# Side-chain replacements in a nanobody designed against bacterial acylphosphatase

Target, bacterial acylphosphatase: MIMASICTMAWVYGSVQGVGFRYSTQREALQLGVTGYARNLDDGGVEVLVCGEAEQVEKLIAWLKAGGPRSARVDRVLTEPHQPTRSWDKFAILY

Starting nanobody, numbered sequentially along the chain: QVQLQESGGGLVQPGGSLRLSCAASGFTSDNYIDSWVRQAPGEGREWVSSINWDGGKKYYADSVKGRFTIARDNVKNTLYLLMDSLKSDDTAVYYCARLDELTGELSWGQGTQVTVSS

Structure prediction before any mutation:
């Protein structure tokens, strides 16, 4: 059985914009060896794509679901499986 | 909305052990993830461990892997953190958190103090 890369999309709500949340998520992603992006949404949330080895993706997602970085107050996290149309070889901050 | 109550914290010497408990009451869907998160004085919150509702997947921060064990008792609706080989830098308030994966709602307990000091 081959361990394939997976992706999960997360939408994170709370006090999460303008507080270094995307940067903190990027640093956590680098530590875990996952790729994707973090992007502020017009509704006040942050969209986070997490791609990589399943165990590592699940760790980043668990970190978000446990409230993420100290600089943010996370109230709500929604996730779903995702199939991206491009490959992600880094974790980017998107605007 | 679920209510979470931590207990089991205390003062221990380095190398000691503790078991933290987090009793859950109120409503959650059948699909949730429970976490332990800690905060040392003057520091940010640090994720410690997570477990899904059926106990099939467990996750640990590298700083605690091999020393801490997360567990659930679904009959009692209680989350545990078994902490062994405690070090002074494990000193923190430990919070439990539950994310309801259907609604996305994240709920927090009020915390229990763990102090590791000789």

All structures and effects on binding were computed from a model's assessment of the interface, and none was measured.

## Round 1: Ile33→Gln

Ile33, in the binder's CDR1, rested against target Lys65. With Gln in its place, the binder was predicted to bind less readily, and the starting design remained the parent sequence. The variant could not be placed reliably, but a polar amide may be a poorer partner for the hydrocarbon stem of lysine.

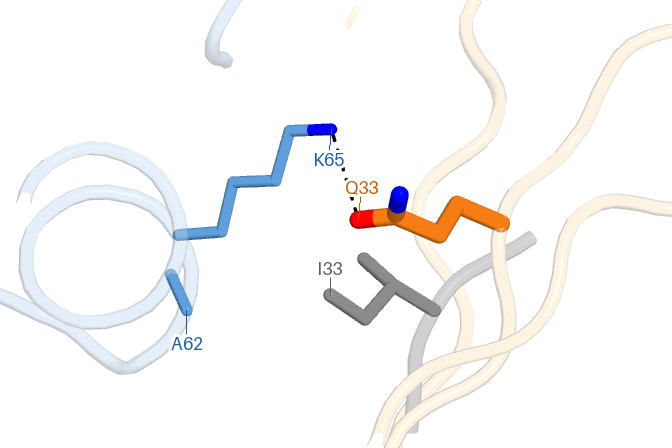
Ile33→Gln, with the old side chain in gray, the new one in orange, and target Ala62 and Lys65 in blue. In every panel, a dashed line is a polar contact in that particular model; the text counts only contacts that most of the models share.

## Round 2: Tyr59→His

Tyr59 in CDR2 lay against target Glu58 and Lys59 and hydrogen-bonded to Glu58. Replacement with His seemed to diminish predicted affinity sharply and was dropped. No dependable binding geometry emerged. The smaller, more polar ring probably covered this stretch of helix less well.

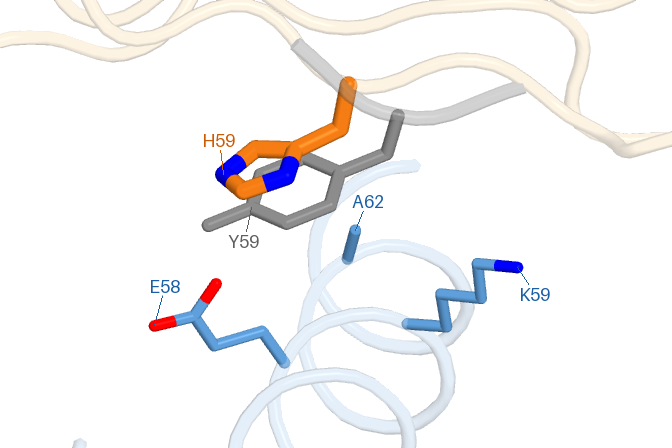
Tyr59→His beside target Glu58, Lys59 and Ala62.

## Round 3: Leu106→Thr

Leu106 in CDR3 touched target Val74 and shared a backbone hydrogen bond with target Asp75. For the modelled complex, Leu106→Thr was a strongly affinity-reducing change, so Leu stayed. The variant's placement was uncertain, but short, β-branched Thr plausibly lacked the nonpolar reach of Leu.

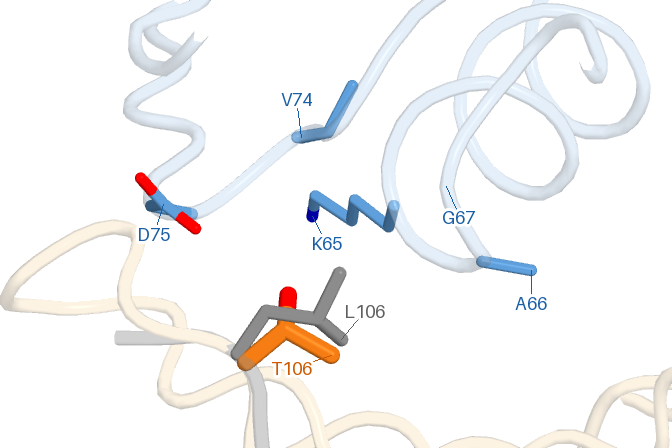
Leu106→Thr, overlaid on the parent's pose, near target Val74 and Asp75.

## Round 4: Tyr59→Phe

This replacement removed the hydroxyl through which binder Tyr59 bonded to target Glu58. Under Tyr59→Phe, predicted binding was better, and the variant became the parent sequence.

Phe59 lost the hydrogen bond but contacted target Ala62 as well as Glu58 and Lys59. Target Lys59 also gained packing from binder Trp47, a hydrogen bond from the backbone of binder Tyr60 and a salt bridge with binder Asp62. The nonpolar ring may have let the neighbouring framework settle closer to the helix.

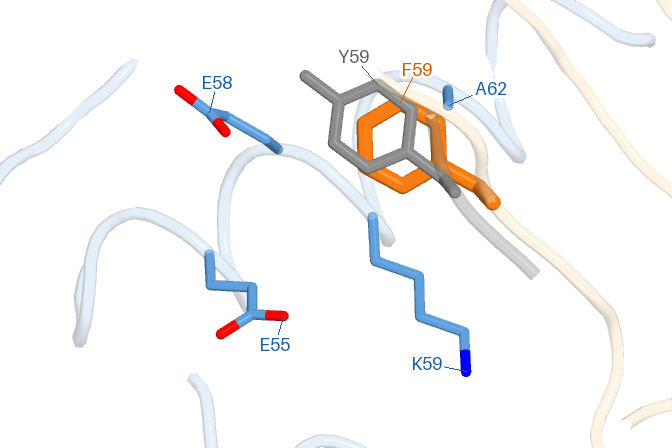
Tyr59→Phe with target Glu55, Glu58, Lys59 and Ala62.

## Round 5: Gly104→Ala and Glu105→Tyr

In CDR3, Gly104 paired its backbone with that of target Val77, while Glu105 only grazed target Asp75 and Arg76. Carrying Ala104 and Tyr105, the binder was expected to bind more readily, and both entered the parent sequence.

Ala104 kept the backbone bond and reached target Leu78, and Tyr105 lay against Arg76. An aromatic ring can cover arginine's flat guanidinium group without putting negative charge near Asp75. That may explain the gain, although this round did not separate the two replacements.

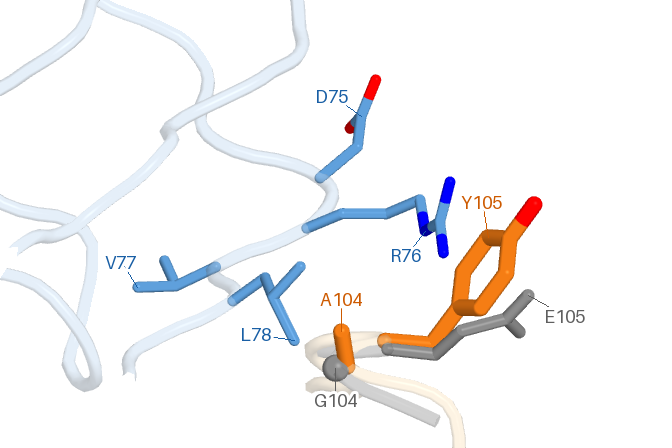
Gly104→Ala and Glu105→Tyr along target Asp75, Arg76, Val77 and Leu78.

## Round 6: Gly56→Ser and Tyr105→Trp

Gly56 in CDR2 had no consistent contact with the target, whereas binder Tyr105 leaned on target Arg76. Together, the replacements appeared to enhance computed affinity and were carried forward.

Trp105 spanned target Asp75 and Arg76, and binder Glu101 gained packing against target Lys65. Ser56 likewise found no steady partner. The broader indole ring was therefore the likelier contributor, though an indirect effect of Ser56 could not be excluded.

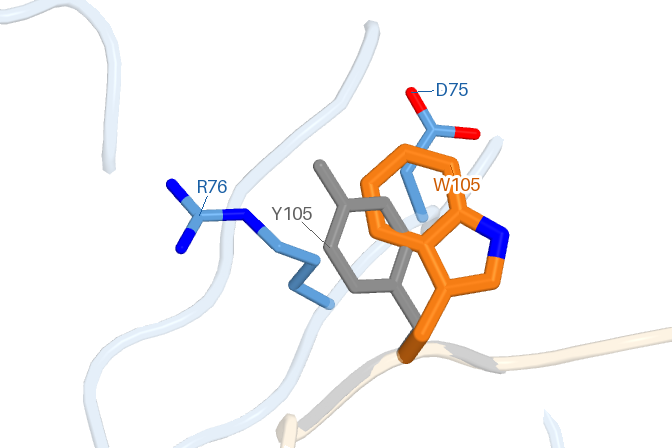
Tyr105→Trp beside target Asp75 and Arg76.

## Round 7: Trp105→Tyr and Leu106→Asn

Binder Trp105 covered target Asp75 and Arg76, and its neighbour Leu106 met target Val74. In the modelled complex, the double replacement was a heavily affinity-reducing change, and the parent sequence was retained. No trustworthy structure was obtained. Shrinking the ring and making its neighbour polar may each have loosened the hold on the target strand.

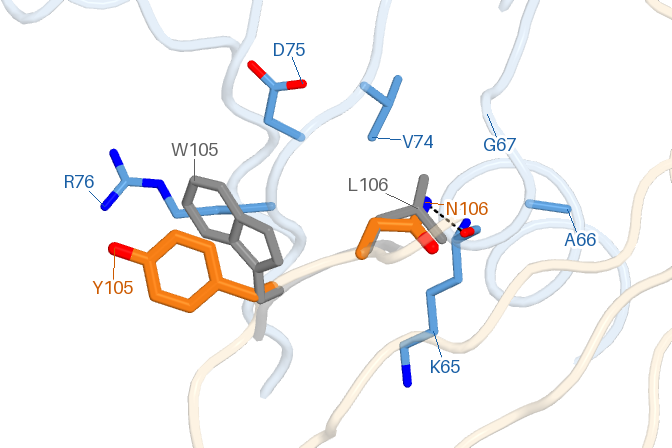
Trp105→Tyr and Leu106→Asn near target Val74, Asp75 and Arg76.

## Round 8: Ala104→Gly

Binder Ala104 touched target Leu78 and made a backbone hydrogen bond with target Val77. With Gly restored, modelled binding was better, and this variant became the parent sequence.

The backbone bond survived and the Leu78 contact disappeared, so the contacts did not explain the gain. Glycine may adopt the local backbone shape with less strain. The result also suggested that position 105 had driven the improvement in round 5.

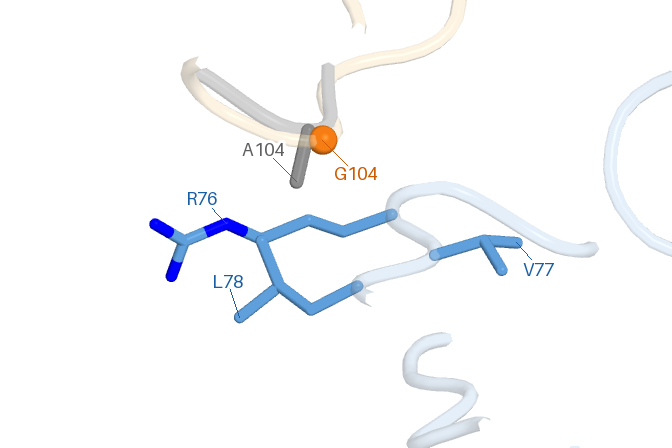
Ala104→Gly with target Arg76, Val77 and Leu78.

## Round 9: Phe59→Tyr

Binder Phe59 sat against target Glu58, Lys59 and Ala62. Given Tyr again, the binder was predicted to bind about as before, and Phe was kept.

Tyr59 preserved that packing and regained the hydrogen bond to Glu58. Unlike in the starting design, it also reached Ala62. The earlier advantage of Phe thus seemed to depend on the surrounding sequence, with the seating of the ring mattering more than the hydroxyl.

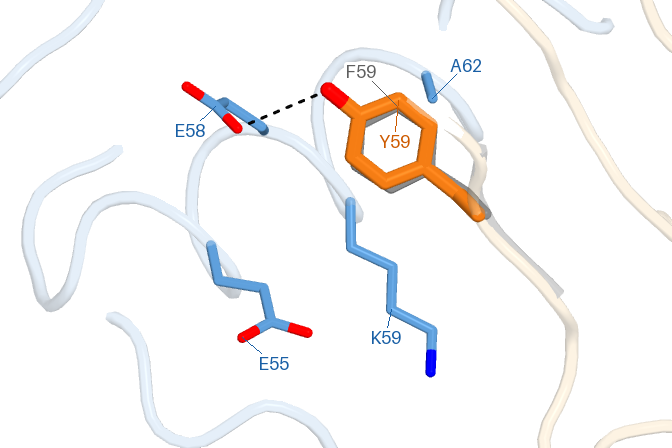
Phe59→Tyr with target Glu55, Glu58, Lys59 and Ala62.

## Round 10: Leu106→Arg

Binder Leu106 supplied a nonpolar contact with target Val74. Replacement with Arg seemed to lower predicted affinity and was not adopted.

Arg106 kept the backbone bond to target Asp75, touched target Ala66, Gly67, Val74 and Asp75, and hydrogen-bonded to the backbones of Ala66 and Val74. These added contacts perhaps failed to repay the cost of stripping water from a charged group.

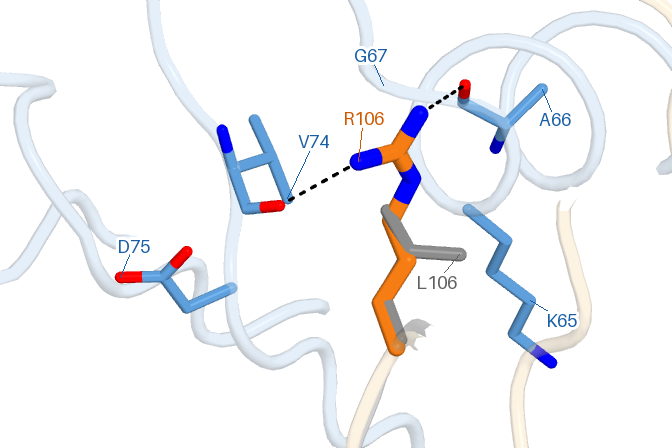
Leu106→Arg among target Ala66, Gly67, Val74 and Asp75.

## Round 11: Ile33→Thr and Ser50→Pro

Binder Ile33 by now contacted target Ala62 and Lys65, while Ser50 in CDR2 only brushed target Ala62 and Ala66. The pair was computed to be a strongly affinity-reducing change and was discarded.

Pro50 met Ala62, but Thr33 scarcely reached Lys65. Binder Phe59 exchanged its contact with target Ala62 for one with Glu55, and binder Tyr60 and Asp62 lost their bonds to target Lys59. Lost bulk at 33, a backbone constrained by proline, or both may have shifted the binder along the helix.

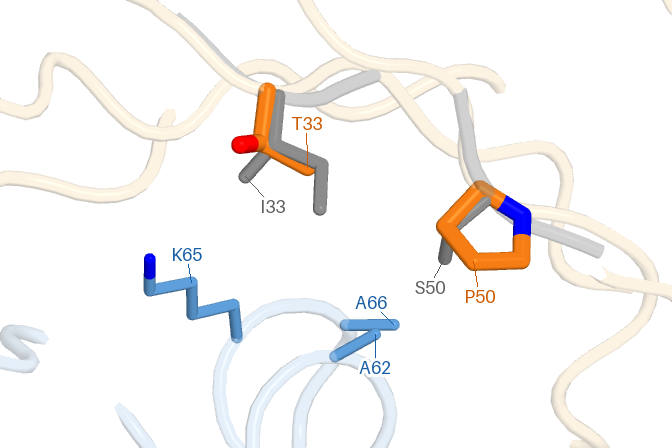
Ile33→Thr and Ser50→Pro facing target Ala62, Lys65 and Ala66.

## Round 12: Leu106→Asn

Binder Leu106, the partner of target Val74, was replaced with Asn, this time with Trp105 intact. Under this replacement, predicted binding was worse, and the parent sequence stood.

Asn106 retained the backbone bond to target Asp75 and hydrogen-bonded to the backbone of target Lys65, but lost Val74. A polar bond apparently could not substitute for nonpolar packing. The steeper fall in round 7 hinted that Trp105 also mattered, although that parent differed at position 104.

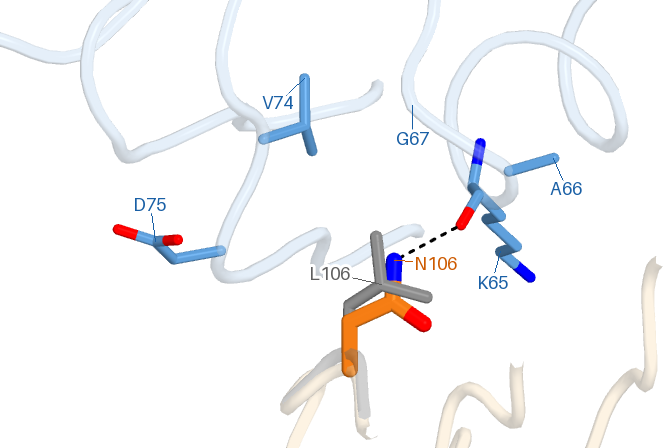
Leu106→Asn near target Lys65, Val74 and Asp75.

## Round 13: Leu106→Glu

Binder Leu106 lay beside target Val74, with its backbone bonded to target Asp75. Bearing Glu there, the binder was expected to bind far less readily, and Leu was retained. The model gave no reliable arrangement of the complex. A carboxylate would probably be unfavorable among nonpolar groups and backbone carbonyls, especially near Asp75.

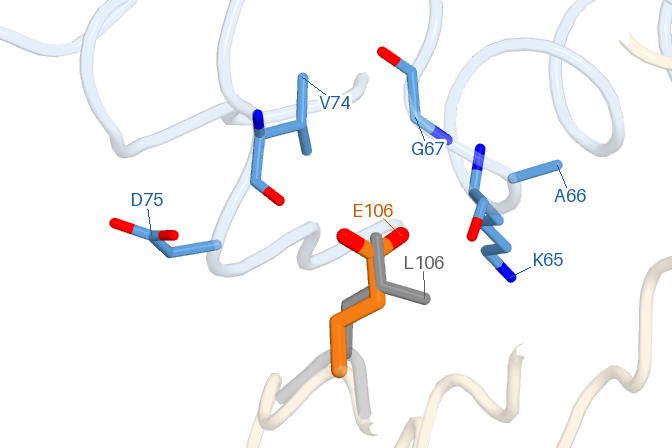
Leu106→Glu, overlaid on the parent's pose, near target Gly67, Val74 and Asp75.

## Round 14: Ser35→Ile

The small Ser35 of CDR1 sat against target Ala66. Ser35→Ile appeared to cut modelled affinity severely and was set aside. The new contacts could not be established, but a bulky, branched side chain may not fit where the helix approaches so closely.

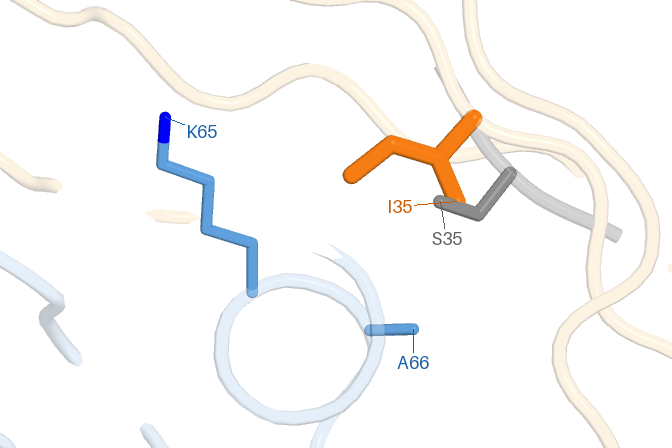
Ser35→Ile opposite target Lys65 and Ala66.

## Round 15: Leu99→Asp and Thr103→Glu

In CDR3, Leu99 bridged target Lys65 and Val77, and Thr103 made a backbone hydrogen bond to target Arg76. For the predicted complex, the two replacements greatly reduced affinity, and neither was kept.

Glu103 preserved the backbone bond. Asp99 still touched Lys65 and formed a salt bridge with it, but lost Val77, while binder Ile33 came away from target Ala62 and Lys65. Disrupted hydrophobic packing around position 99 was a plausible cause, though Glu103 may have contributed.

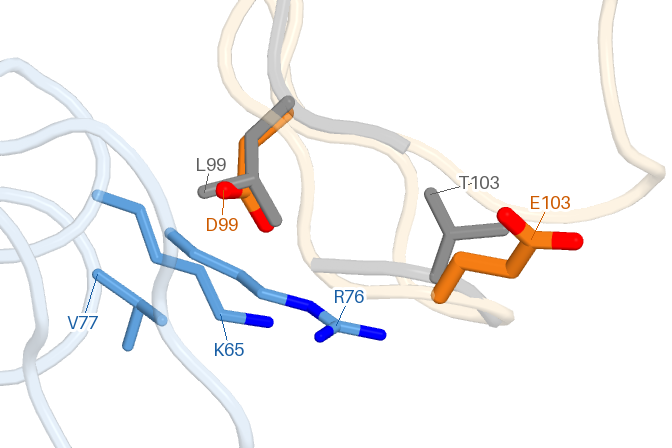
Leu99→Asp and Thr103→Glu with target Lys65, Arg76 and Val77.

## Round 16: Glu101→Asp

Glu101 in CDR3 lay along target Lys65 and formed a salt bridge with it. Under Glu101→Asp, computed binding was essentially unaffected, and the parent sequence was left unchanged. The shorter Asp gave up the packing but held the salt bridge, suggesting that charge mattered more than length.

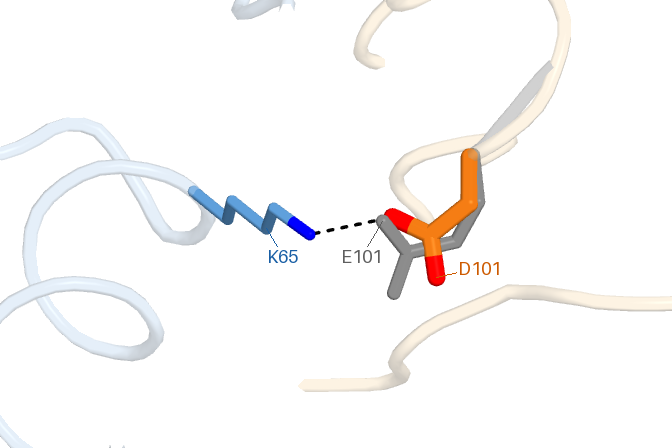
Glu101→Asp beside target Lys65.

## The best design and what the predictions favor

The best design came from round 8 and was predicted to bind far better than the start, from which it differed by Gly56→Ser, Tyr59→Phe and Glu105→Trp.

Final sequence: QVQLQESGGGLVQPGGSLRLSCAASGFTSDNYIDSWVRQAPGEGREWVSSINWDGSKKFYADSVKGRFTIARDNVKNTLYLLMDSLKSDDTAVYYCARLDELTGWLSWGQGTQVTVSS

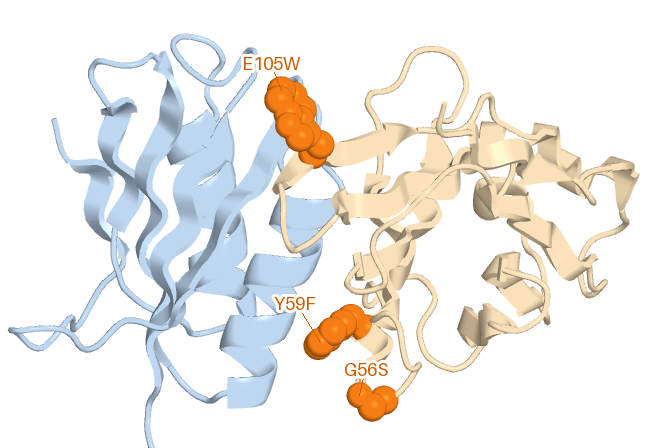
The final complex, with the target in pale blue, the binder in pale orange and the side chains that differ from the start as orange spheres.

Against the target helix from Glu58 to Ala66, the predictions favored a binder with Phe at 59 (or Tyr in the final background), nonpolar Ile at 33 and a small residue at 35. Either Glu or Asp at binder position 101 paired with target Lys65. Binder Trp47, Lys57, Tyr60 and Asp62 also contacted this helix but were never varied.

Along the target strand from Val74 to Leu78, they favored CDR3 backbone pairing, with Gly at 104, a broad aromatic at 105 and Leu at 106, while binder Leu99 linked strand and helix. They disfavored His at 59, bulk at 35, and the polar or charged replacements tried at 33, 106 and, less certainly, 99, even where these added hydrogen bonds or a salt bridge.